# Tuning a minibinder against phosphomevalonate dehydratase

The starting design is a 73-residue minibinder that lays its first two helices against a mostly helical patch on the small subunit of an archaeal phosphomevalonate dehydratase.

Target: MNIKCRVLSEGVGRGKALVSHEPLSFLGGVDPKTGTIIDPRHPLYGENLKDKILIIPGGKGSTVGSYVIFQLAKNEKAPAAIICKNAEPIIATGAIMAGIPLVDQPEKDVMKIIKNSMEVEVDGYSGIIKTTP

Starting binder: DPDLEAMETIVRFLIPAIESGNRRLVKRVQRNFRRLLEEAEGPVARRVKRLLRKDRPTVERAQRALDAVLAAQ

Predicted starting complex, target first:
């Protein structure tokens, strides 16, 4: 299945899906040294971002949150790509600097279609999310 | 203003990229940042967008753009 989307940070990422219907705050919610989601109130608490396709409605943005995303990449703990319903500009800034593929506004409701651990590819050049249900 | 926060962060990231001399990195982030700011308006946004279109931007030019963003906040 191919789902069209908007590209905000170019690149290709492949991996297993990590899906949440709750937004993720990178500042305070993610440990940049380990890639672990550390907010105990978040549905993905304890999950690790490294090499996953992170699917969230959006981030809770701040200037420091952009730096946390950049630190994830520097520490080799970054997701392989991020899919948002609508990406906040500050979160997209961090992804762009980190070289993490980021797409948003998928034409279909990916959070209903894609389940955790499904294999997903993000083509952040053509703007296509690829999945095999 | 989420556009002003994003523009500040963009320019702060761009300065060390320019300083590194990594021209491919600078061009890549400029292209993606232009896309991110496509709908941003106003004189500060126009100045940042102009920086993002500049072939071989300088640290001095980037610093002036940063000063303009900070003054608008």

Binder helix 1 reaches target T63, Y67 and F70, helix 2 reaches target E10 in a loop, and both rest on the largely hydrophobic target stretch from P89 to M97. All structures and binding effects here are computed estimates that experiments would have to confirm.

Each mutant is made from, and compared with, the best design so far: the baseline.

## 1. N32Q

Q: Binder N32, on helix 2, sits against target E10 and I96. What's the call on N32Q: keep, cut, or indifferent?

A: Cut; predicted binding worsens sharply. The mutant has no reliable docked position, and the contacts don't explain why one extra methylene costs this baseline so much.

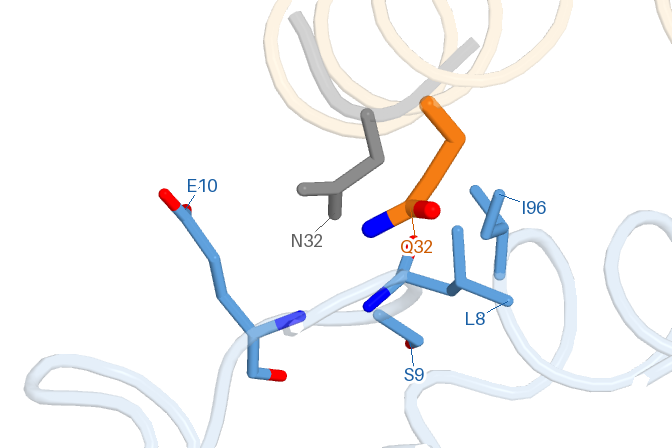
N32Q laid onto the earlier design's pose, with the old side chain gray, the new one orange, and target L8, S9, E10 and I96 blue. Only one of the repeated predictions is pictured each time, with dashes for its possible hydrogen bonds; the discussion ignores those that don't recur across predictions.

## 2. R31N

Q: Binder R31, on helix 2, forms a salt bridge with target E10. How does R31N change predicted affinity?

A: It is expected to lower it greatly. No convincing binding arrangement emerges, plausibly because short, neutral asparagine cannot replace the charge pairing.

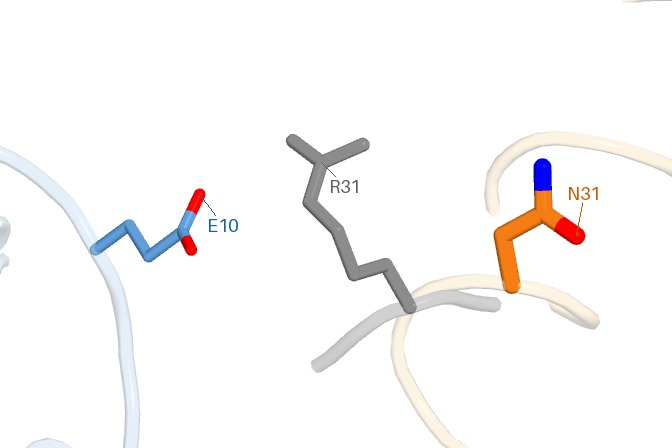
R31N beside target E10.

## 3. A6L

Q: Binder A6, on helix 1, touches target P89. Is predicted binding lost with A6L?

A: No, a large gain is predicted, and A6L joins the baseline. Leucine reaches target I90 as well as P89, while binder E5, T9 and F13 add packing against target I90, T63 and G94, respectively. The larger side chain probably covers hydrophobic surface that alanine leaves open.

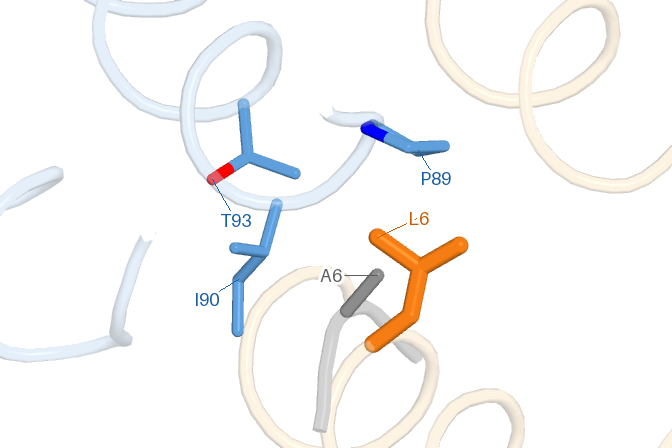
A6L with target P89, I90 and T93.

## 4. P16I

Q: Binder P16, on helix 1, has no consistent contact with the target. Does P16I favour modelled binding or disfavour it?

A: It strongly favours modelled binding and is carried forward. Binder I16 and A17 now meet target M97, while binder F33 lets go of it. Isoleucine adds hydrophobic surface, and replacing proline may also steady the helix.

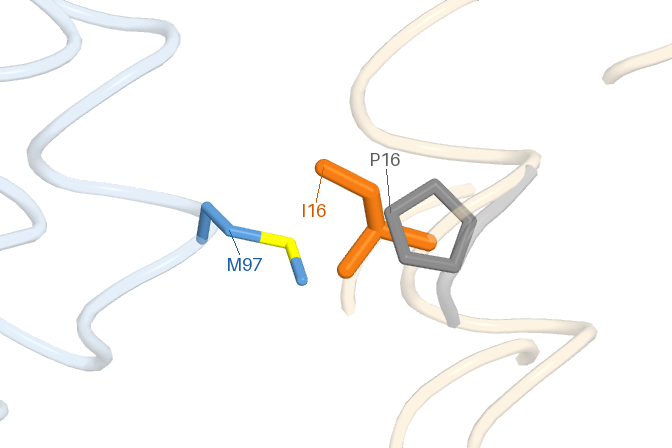
P16I beside target M97.

## 5. A17V

Q: Binder A17, on helix 1, now rests on target M97. Could A17V weaken the modelled interaction?

A: Yes, it is predicted to weaken it substantially, so alanine stays. Valine still touches target M97 and binder F33 regains that contact, but binder F13 loses target F70. The branched side chain may crowd a snug spot and nudge helix 1.

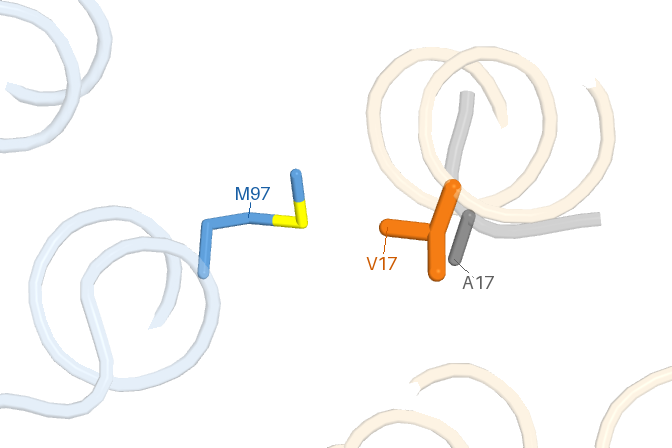
A17V next to target M97.

## 6. L36V

Q: Binder L36, on helix 2, nestles among target P89, A92, T93 and I96. Is L36V one to keep, cut, or shrug at?

A: Cut; computed binding is far worse. Valine reaches only target P89, and helix 1 loses contacts too, including binder E5's hydrogen bond to target T63. Leucine's reach seems to help seat the whole binder.

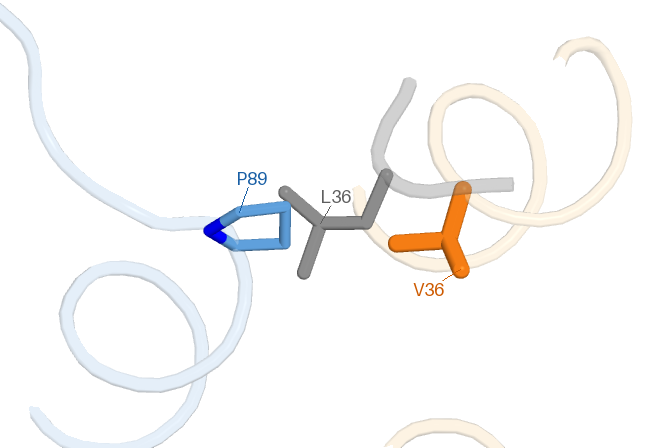
L36V near target P89, with the old binder laid onto the new pose.

## 7. N32Q

Q: With A6L and P16I in place, binder N32 touches target E10 and I96 and hydrogen-bonds to the E10 backbone. What does N32Q do to predicted affinity here?

A: It raises predicted affinity and enters the baseline. Glutamine makes the same contacts, and binder R35 loses its packing against target E10, so the contacts don't explain the gain. The reversal from mutant 1 shows that a substitution's effect can depend on the rest of the design.

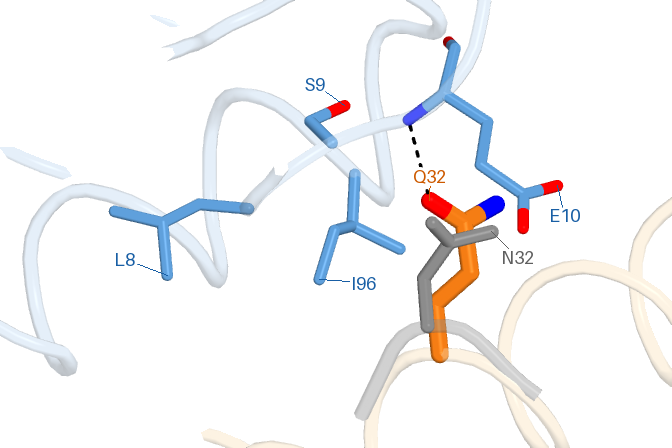
N32Q with target L8, S9, E10 and I96.

## 8. L36S

Q: Binder L36 now lies against target A92, T93 and I96. Does L36S cost any predicted binding?

A: Yes, predicted binding declines steeply, and leucine stays. The mutant cannot be placed on the target with confidence. Small, polar serine, like valine, probably leaves this patch underfilled.

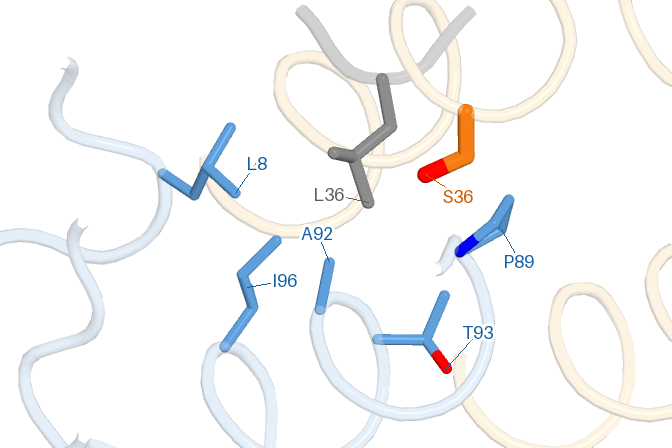
L36S among target L8, P89, A92, T93 and I96.

## 9. Q32T

Q: Binder Q32 hydrogen-bonds to the backbone of target E10 and leans on E10 and I96. Does Q32T help or hinder computed binding?

A: It severely hinders computed binding and is dropped. No dependable pose appears. Threonine branches close to the backbone and may lack the reach that asparagine and glutamine have for this hydrogen bond.

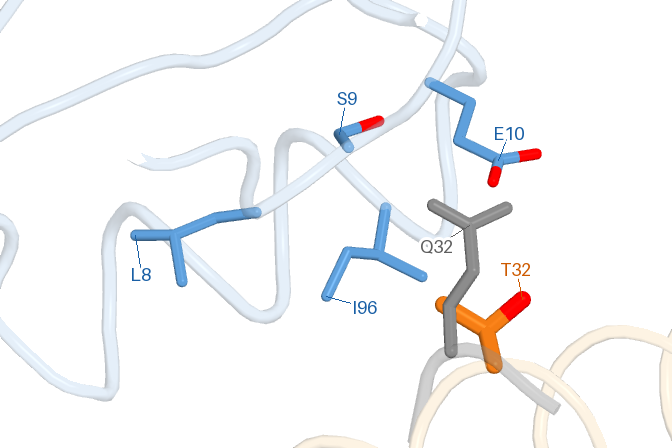
Q32T facing target L8, S9, E10 and I96.

## 10. R34V

Q: Binder R34, on helix 2, makes no lasting contact with the target. Might R34V weaken the predicted interaction?

A: Unlikely; it is expected to stay similar, and the baseline keeps arginine. Valine doesn't engage the target either, which is presumably why the swap matters little.

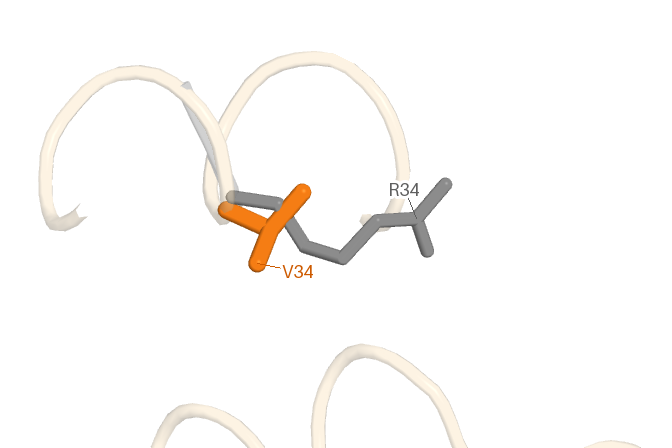
R34V, with no target residue near enough to draw.

## 11. L25R

Q: Binder L25, on helix 2, only grazes target M97. What's the verdict on L25R: keep, cut, or indifferent?

A: Indifferent; predicted binding is about flat, so leucine remains. Arginine forms a hydrogen bond to the backbone of target M97, but this may only repay the cost of shedding water.

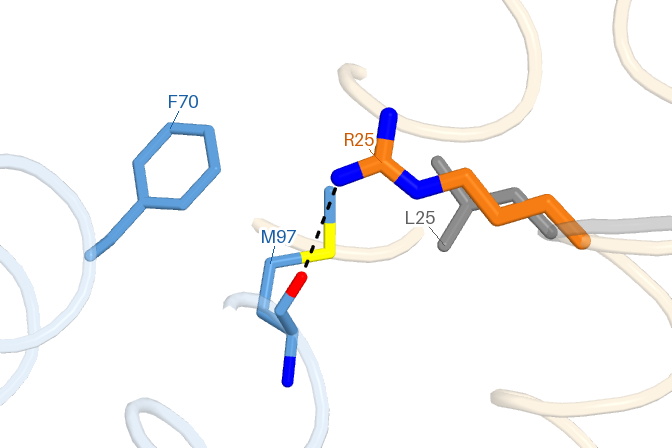
L25R near target F70 and M97.

## 12. I10Y

Q: Binder I10, on helix 1, presses against target T93. How does I10Y affect computed affinity?

A: Computed affinity falls a long way, and isoleucine stays. The mutant finds no well-defined position on the target. Tyrosine's long, rigid ring is probably too bulky for this space.

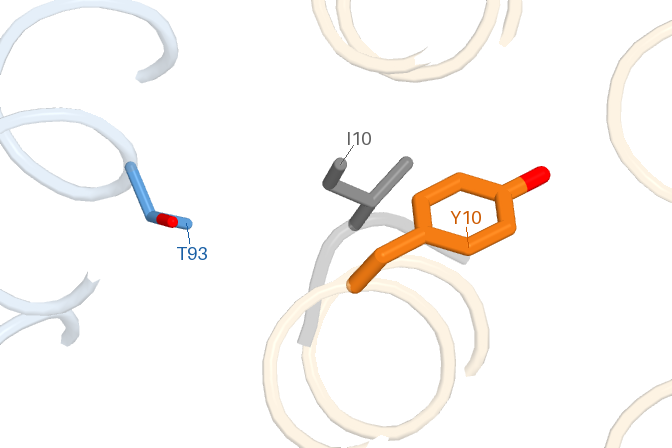
I10Y beside target T93.

## 13. Q32R

Q: Binder Q32 contacts target E10 and I96, with a hydrogen bond to the E10 backbone. Is modelled binding lost with Q32R?

A: Yes, modelled binding drops heavily, so glutamine remains. Arginine keeps the packing and gains a salt bridge to target E10, but loses the backbone hydrogen bond. With binder R31 and R35 already pairing with that glutamate, more positive charge is probably a poor trade.

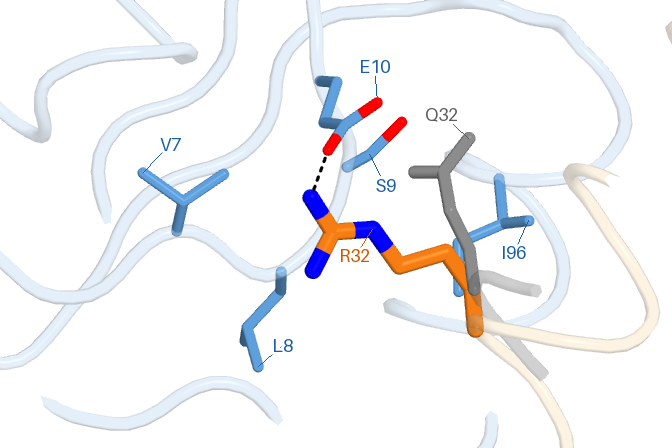
Q32R with target V7, L8, S9, E10 and I96.

## 14. R12A

Q: Binder R12, on helix 1, just brushes target Y67. Does R12A favour or disfavour predicted binding?

A: Neither, by the prediction, and the baseline stands. Alanine's contact with target Y67 is also marginal, suggesting that the long, charged side chain contributes little here.

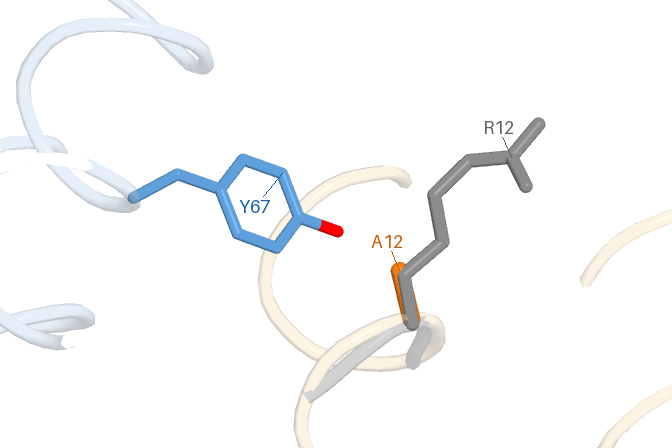
R12A near target Y67.

## 15. F13V

Q: Binder F13, on helix 1, is surrounded by target S66, Y67, F70, T93, G94 and M97. Could F13V weaken the computed interaction?

A: Yes, a much weaker interaction is predicted, so phenylalanine stays. Valine retains only target M97. Binder L25 also picks up that methionine, but binder I10 and L36 both lose target T93. Removing the ring likely empties a pocket and unsettles both helices.

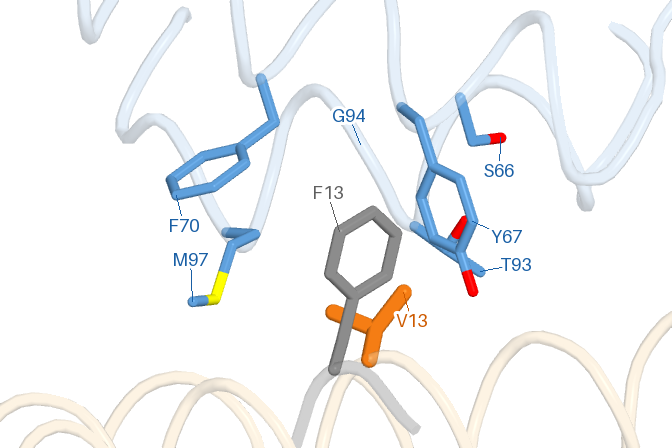
F13V among target S66, Y67, F70, T93, G94 and M97.

## 16. F13H

Q: The ring of binder F13 spans that pocket, from target S66 to M97. What's the call on F13H: keep, cut, or indifferent?

A: Indifferent; predicted binding is roughly level, and the baseline is unchanged. Histidine keeps target Y67, T93 and M97, loses F70 and G94, and hydrogen-bonds to S66, while binder F33 regains target M97. A flat ring with a polar contact seems able to stand in for phenylalanine.

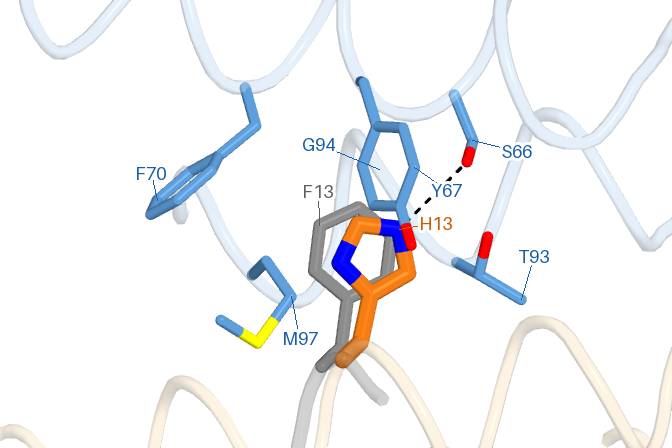
F13H with target S66, Y67, F70, T93, G94 and M97.

## The resulting design

The best design overall carries A6L, P16I and N32Q. It is predicted to bind far better than the start, with a confidently modelled interface.

Final binder: DPDLELMETIVRFLIIAIESGNRRLVKRVQRQFRRLLEEAEGPVARRVKRLLRKDRPTVERAQRALDAVLAAQ

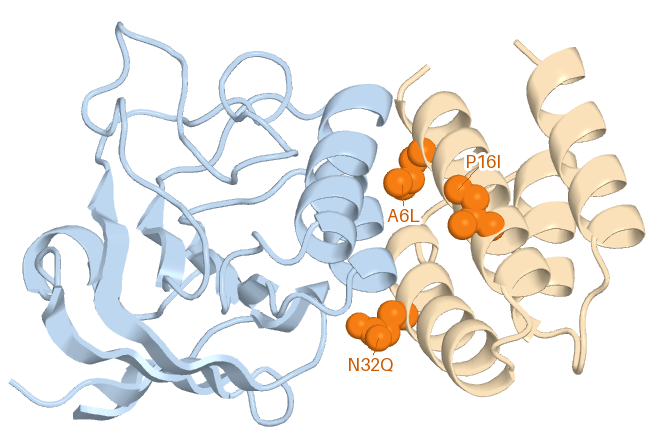
The whole final complex, with the target pale blue, the binder pale orange, and side chains that differ from the start as orange spheres.

## What this target wants

The predictions favour well-fitted hydrophobic side chains along the target surface from P89 to M97. On the binder, that means leucine at 6 for target P89 and I90, isoleucine at 16 for target F70 and M97, and leucine at 36 for target A92, T93 and I96. Binder position 13 does best with a flat ring, either phenylalanine or histidine.

At target E10, they favour a salt bridge from binder R31 and an amide at binder position 32 that can reach the target backbone. Glutamine comes out ahead of asparagine there only in the design that already has L6 and I16. Binder E5, T9, V29, F33 and R35 also line the interface, though no mutant tests them.

The models argue against shrinking binder 13 to valine or 36 to valine or serine, enlarging 10 to tyrosine or 17 to valine, and putting asparagine at 31 or threonine or arginine at 32. Binder positions 12, 25 and 34, at or beyond the edge of the interface, accept the substitutions tried with little predicted effect.